The target is a thermonuclease family protein from Pseudomonadota.

Target sequence: MLTLVLALLGYYLSPYGPNAAEESPRKTTNVLSGSFYLAEVTRVADGDTITVRNRDGATHKIRMHAVDAPELKQAGGEQSKAWLVQQLMNKNVKIVVSNTDRYKRQVAKVILPVEGCEKRLCEGETDINLKAIEAGHAWWYREYARSQSSEDRVLYEAAEDLARNKRKGLWQQTAPQAPWQWRTEQRNQR

Starting minibinder sequence: SRAEEDYEEALPRHLAQVVADIMETGNPGNWSPRVFRNGVKAAVVRAEREARRELRREEERRR

Backbone model:
């Protein structure tokens, strides 16, 4: 047991193995120490975009942070949307906003709460953004990774690696195309 | 403090469980160095989070 723990730590900390880890910000604060709001999911537009309504009746369009799902017209797009509907439609969620983009969408992590954690963010609550990657319904979108915590970058990268290895969802395709590449090709055909 | 001691005792247990889960669900012989490295990094992150969760639960019970 101790030998396995030391081997894992040795591999992780090796100067010749993994990238020299950028020091995680000391603490749990980079996970979810910030504010969030509760809302009901009222619409799923595609595999990474939803509409929510908060307790005051205000609606917000949410772009799931750091993931990129296939477009609806792209292979896998309807499946990613259907999966997200199954996870979120009509559910109460926690919205952890990172920023608002130029289209007035809140770029956010979407969390399914567990009972007893309504007043705070708990470790172990379901990060749906991460789960979408794990299920093979979205890519980890590195363009947005700079605003992720170091812990989330590690989890999201590993989730995509494992989904590829296990041929989950979109990874069953022979040559899956990243959505940002597909969008560029569609623009060039117009 | 006792909370720090609880964390230090819990972390190895959670790491060992994550390693066992990886060995049961993965095929380590076929993993590329990248997949293995990133899996180890993720296991450490998960173990650290679970140990902090135990610490927070213990603090809440003491209220």
């Amino acid at each position: 047991m101790l030998t396995l723990v030391l081997a894992l730590l040795g591999y992780y900390l090796s100067p010749y193995g993994p990238n020299a880890a950028e020091e995680s910000p000391r603490k749990t604060t980079n996970v979810l120490s910030g504010s969030f709001y509760l809302a009901e999911v009222t619409r799923v537009a595609d595999g990474d975009t939803i509409t929510v309504r908060n307790r005051d009746g205000a609606t917000h369009k949410i772009r799931m942070h750091a993931v990129d799902a296939p477009e609806l017209k792209q292979a896998g797009g309807e499946q990613s949307k259907a999966w997200l509907v199954q996870q979120l439609m009509n559910k109460n969620v926690k919205i952890v906003v990172s920023n608002t983009d130029r289209y007035k969408r809140q770029v956010a992590k979407v969390i399914l709460p567990v009972e007893g954690c309504e007043k705070r963010l708990c470790e172990g609550e379901t990060d749906i953004n991460l789960k979408a990657i794990e299920a093979g319904h979205a890519w980890w979108y590195r363009e947005y990774a700079r605003s992720q915590s170091s812990e989330d970058r590690v989890l999201y990268e590993a989730a995509e690696d494992l989904a590829r290895n296990k041929r989950k969802g979109l990874w069953q395709q022979t040559a899956p195309q990243a959505p940002w590449q597909w969008r560029t090709e569609q623009r060039n055909q117009r | 403090s006792r909370a720090e001691e609880d964390y230090e005792e819990a972390l190895p247990r959670h790491l060992a469980q994550v390693v066992a889960d990886i060995m049961e669900t993965g095929n380590p012989g076929n993993w590329s160095p990248r997949v293995f490295r990133n899996g180890v990094k993720a296991a450490v992150v998960r173990a650290e989070r679970e140990a902090r969760r135990e610490l927070r639960r213990e603090e809440e019970r003491r209220r």

All structures and outcomes here are computed rather than measured, so real binding may differ.

Would you expect mutating Val40 to Ala, in the second helix, to help this binder engage the target?

Prediction: No, engagement seems unaffected, and the starting design remains the incumbent, the best so far. The shorter side chain gives up packing on target Leu8, while binder Trp31 picks up target Leu162.

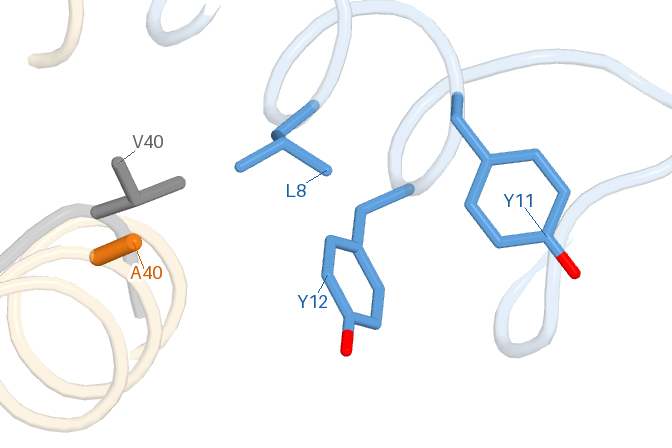
Val40 to Ala, with the old side chain gray, the new one orange, and target Leu8, Tyr11 and Tyr12 blue. The close-ups each come from a single predicted structure, whose polar contacts are dashed; a bond that most other predictions lack is treated as absent in the text.

Does Arg46 to Leu, in the same helix, improve predicted binding, or is it a liability?

Prediction: Neither; it's neutral, and Arg46 stays. Leucine loses the salt bridge to target Glu134 but still rests against target Leu155 in a shifted pose, suggesting that this charge pair is dispensable.

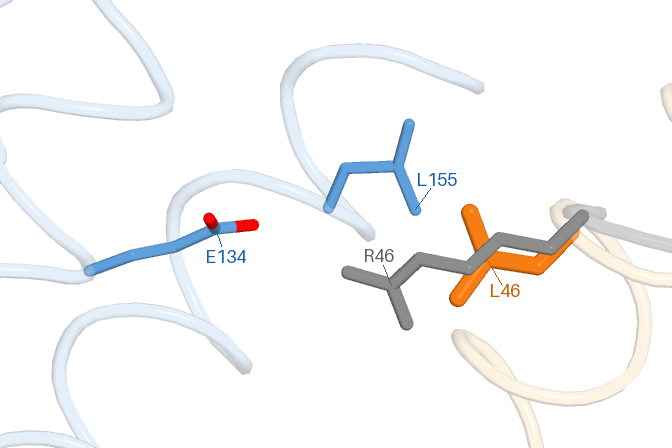
Arg46 to Leu, with target Glu134 and Leu155.

Could Ala42 to Leu, a turn earlier, cost the binder some of its modelled grip?

Prediction: Yes, the grip is expected to loosen, so Ala42 stays. Alanine only grazes target Val154, Leu155 and Ala158, and leucine leaves the binder without a reliable placement. There is probably too little room for it.

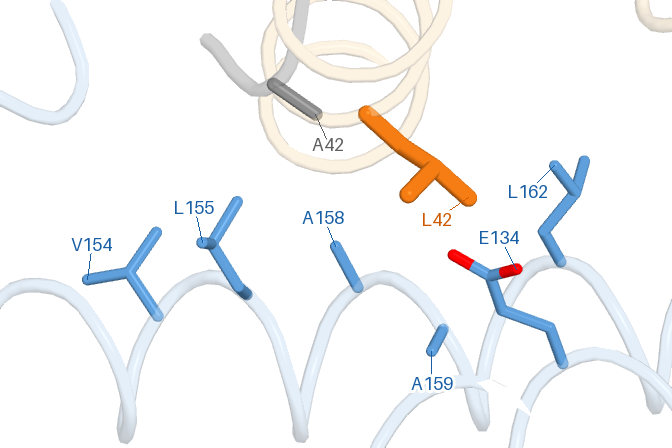
Ala42 to Leu, with target Val154, Leu155 and Ala158.

Can you judge whether Gly39 to Leu, also in the second helix, makes a better or a worse binder?

Prediction: A better binder, as modelled, and the new incumbent. Glycine has no lasting contact, whereas leucine reaches target Leu162, plausibly burying nonpolar surface. Binder Arg37 also gains packing on target Tyr12, while binder Asn38 loses target Ala158.

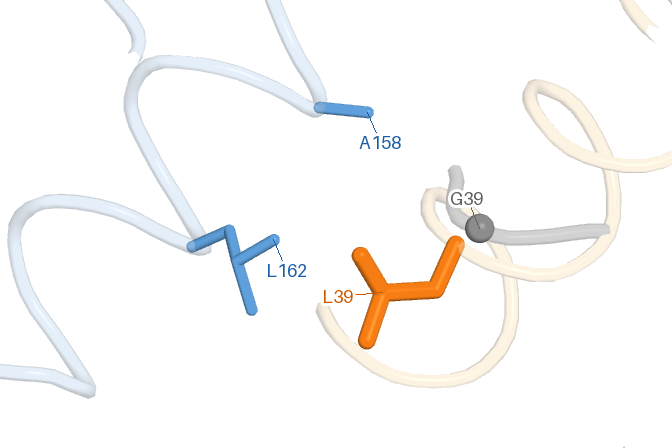
Gly39 to Leu, with target Ala158 and Leu162.

Would Arg49 to Gln, farther along that helix, hurt how this binder sticks?

Prediction: No, likely no real effect, and the incumbent stands. Arginine forms salt bridges with target Glu151 and Asp152. Glutamine keeps the packing on target Glu123 and hydrogen-bonds to Glu151, which may be compensation enough.

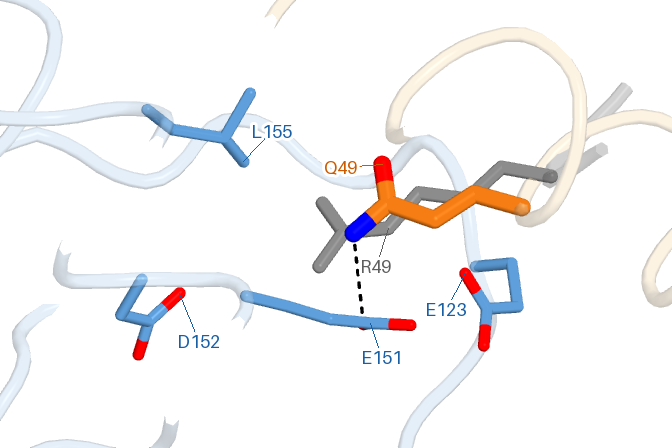
Arg49 to Gln, with target Glu123, Glu151 and Asp152.

Would you expect Val45 to His, midway along the second helix, to help engagement?

Prediction: No, it should hinder engagement severely, and Val45 stays. Valine nestles against target Glu151, Val154 and Leu155. With histidine no convincing complex emerges, perhaps because a larger, polar ring fits this mostly hydrophobic patch poorly.

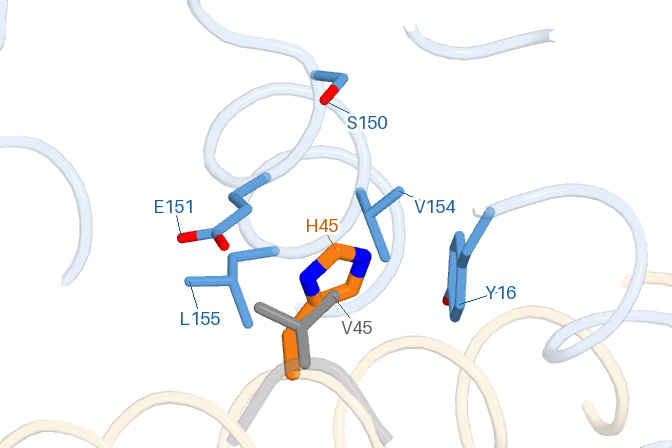
Val45 to His, laid onto the earlier pose, with target Glu151, Val154 and Leu155.

Does Ile22 to Lys, in the binder's first helix, improve predicted binding, or is it a liability?

Prediction: It's a major liability and is dropped. Isoleucine lies against target Val5, while the lysine variant cannot be placed with confidence. Putting a charge into a nonpolar contact is a likely cause.

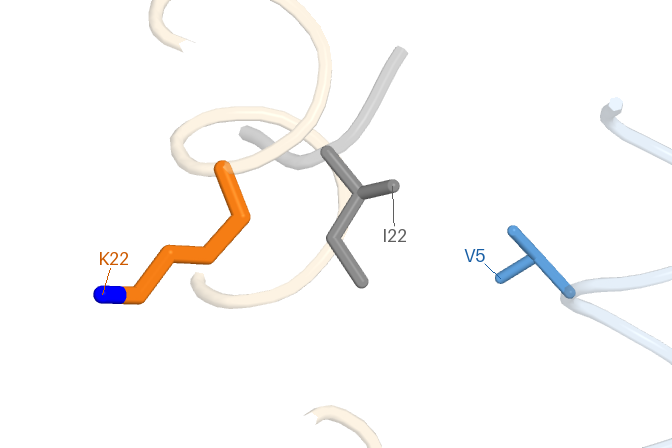
Ile22 to Lys, laid onto the earlier pose, with target Val5.

Could Asn38 to His, early in the second helix, cost the binder some grip?

Prediction: Yes, the computed grip loosens sharply, so Asn38 stays. Its small amide hydrogen-bonds to target Glu157 and Asp161. Histidine leaves the pose uncertain, possibly because its ring cannot reproduce that geometry.

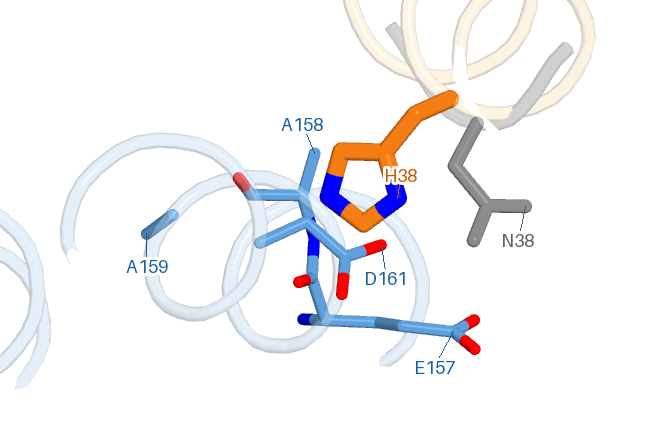
Asn38 to His, laid onto the earlier pose, with target Glu157 and Asp161.

Would you say that Arg49 to Leu turns this into a better or a worse binder?

Prediction: A worse binder, as modelled, and the incumbent holds. Leucine touches target Glu151 but cannot replace the salt bridges to Glu151 and Asp152. Since glutamine is tolerated here, this acidic patch seems to need a polar partner, though not necessarily a charged one.

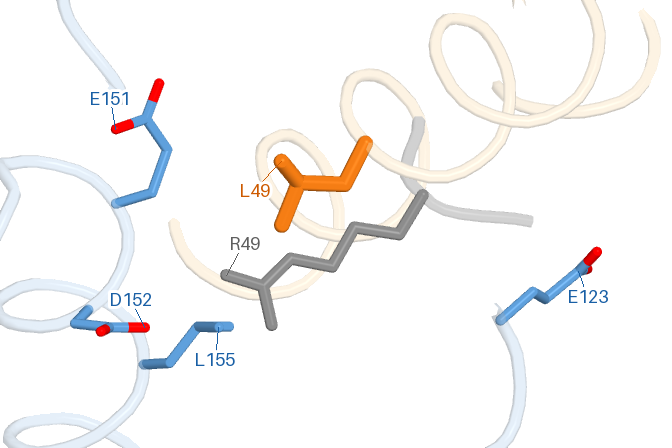
Arg49 to Leu, with target Glu123, Glu151 and Asp152.

Would Asn38 to Gln hurt how this binder sticks to the target?

Prediction: Yes, it's predicted to hurt badly and is discarded. Glutamine retains the amide that asparagine offers target Glu157 and Asp161, yet yields no dependable pose. Together with the histidine step, this suggests that side-chain length and shape are critical here.

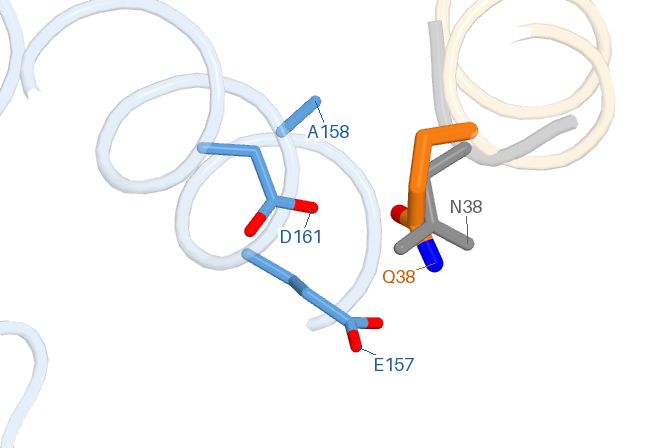
Asn38 to Gln, laid onto the earlier pose, with target Glu157 and Asp161.

Would you expect Arg52 to Asp, later in the second helix, to help engagement?

Prediction: No, it should hinder engagement, and Arg52 stays. Salt bridges to target Glu123 and Glu151 give way to a glancing contact with target Lys27. Those glutamates probably repel aspartate, and new contacts elsewhere do not make up the loss.

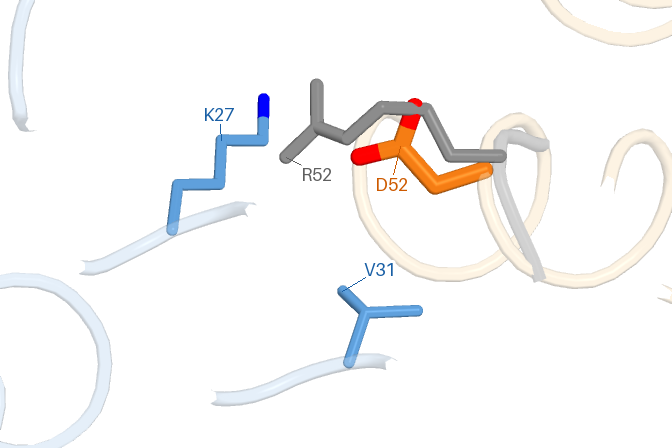
Arg52 to Asp, with the old binder laid onto the new pose beside target Lys27 and Val31.

Does Trp31 to Phe, in the loop between the binder's helices, improve predicted binding, or is it a liability?

Prediction: Neither; this step is neutral, and Trp31 stays. The ring's contact moves from target Leu162 to Asn165, which also gains a backbone hydrogen bond with binder Asn30. Either aromatic appears to serve.

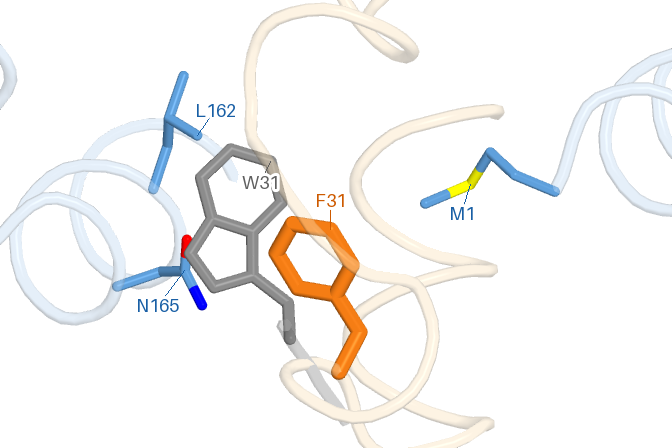
Trp31 to Phe, with target Leu162 and Asn165.

Could Val45 to Asp cost the binder some of its grip?

Prediction: Yes, the modelled grip weakens greatly, so the incumbent remains. Valine's packing on target Glu151, Val154 and Leu155 gives way to no trustworthy arrangement. Aspartate is close to valine in size, so this result and histidine's point to a need for nonpolar character.

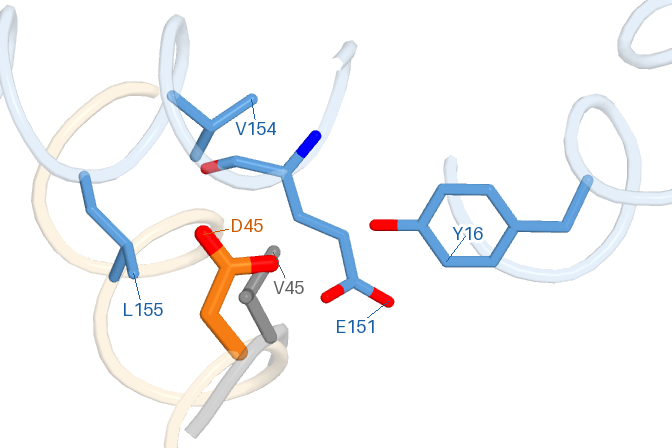
Val45 to Asp, laid onto the earlier pose, with target Glu151, Val154 and Leu155.

Can you assess whether Met23 to Phe, in the first helix, makes a better or a worse binder?

Prediction: Neither; predicted binding stays comparable, and Met23 is retained. Methionine contacts target Met1 and Leu2, while phenylalanine keeps only Leu2, apparently at little cost.

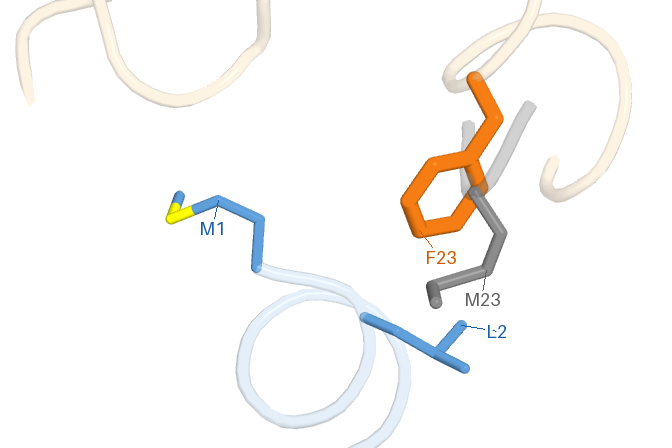
Met23 to Phe, with target Met1 and Leu2.

Would Arg56 to Tyr, toward the end of the second helix, hurt how this binder sticks?

Prediction: No, little effect is expected, and the incumbent stands. Arginine sits near the like charge of target Arg120, whereas tyrosine merely brushes target Lys27. Any relief may be offset as binder Leu15 and Val40 lose packing on target Leu13 and Leu8, respectively.

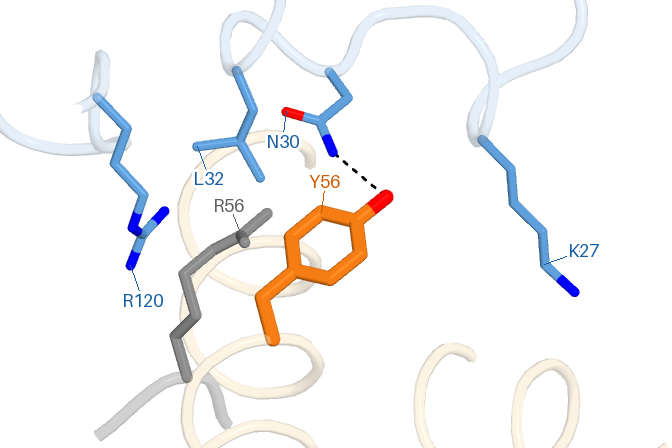
Arg56 to Tyr, with target Lys27 and Arg120.

Would you expect Phe36 to Leu, early in the second helix, to help engagement?

Prediction: Yes, it should help greatly, and this variant becomes the incumbent. Phenylalanine leans on target Leu8, while leucine has no consistent target contact. The pose shifts: binder Asp21 and Glu24 form salt bridges with target Lys166, and packing on target Met1, Leu8 and Tyr12 is lost. The benefit may therefore come indirectly, from repositioning.

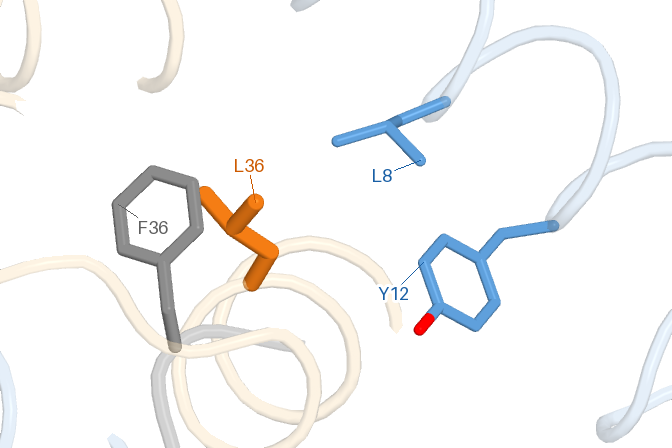
Phe36 to Leu, with the old binder laid onto the new pose beside target Leu8 and Tyr12.

Does Asp6 to Leu, early in the binder's first helix, improve predicted binding, or is it a liability?

Prediction: It improves computed binding and is carried forward. Neither side chain holds a contact with the target, so direct contacts do not explain the gain. The pose shifts again, which may help: binder Glu4 meets target Tyr16, and binder Tyr7 packs against target Ser14 and hydrogen-bonds to the backbone of target Gly10.

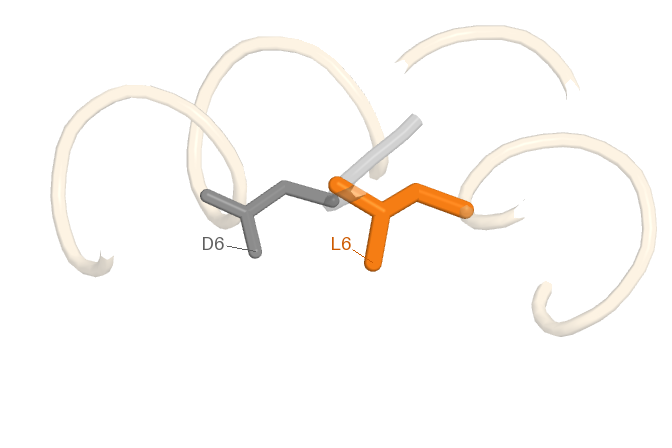
Asp6 to Leu, with no target residue close enough to be drawn.

The best design overall combines Gly39 to Leu, Phe36 to Leu and Asp6 to Leu. It is predicted to bind far better than the start, with a confidently modelled interface.

Final sequence: SRAEELYEEALPRHLAQVVADIMETGNPGNWSPRVLRNLVKAAVVRAEREARRELRREEERRR

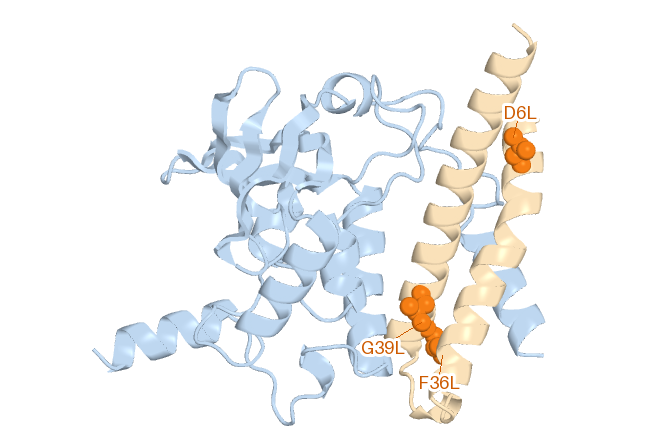
The final complex, with the target pale blue, the binder pale orange, and side chains that differ from the start as orange spheres.

The predictions favor a binder whose second helix fits closely along the target helix running through Glu151 to Lys166. On the binder, that means asparagine at 38 for target Glu157 and Asp161, a small residue at 42, nonpolar valine at 45 for target Val154 and Leu155, and leucine at 39 for target Leu162. The target's acidic patch of Glu123, Glu151 and Asp152 suits arginine at binder position 52 and arginine or glutamine at 49.

They also favor hydrophobic isoleucine at binder position 22 and leucines at 6 and 36. These leucines seem to act through the pose, in which the first helix reaches both target Lys166 and the target's N-terminal segment. Binder positions 23, 31, 40, 46 and 56 each tolerate the one mutation tried. The changes predicted to be worth avoiding are extra bulk at 38 or 42, polar or charged side chains at 22 or 45, a purely hydrophobic one at 49, and a negative charge at 52.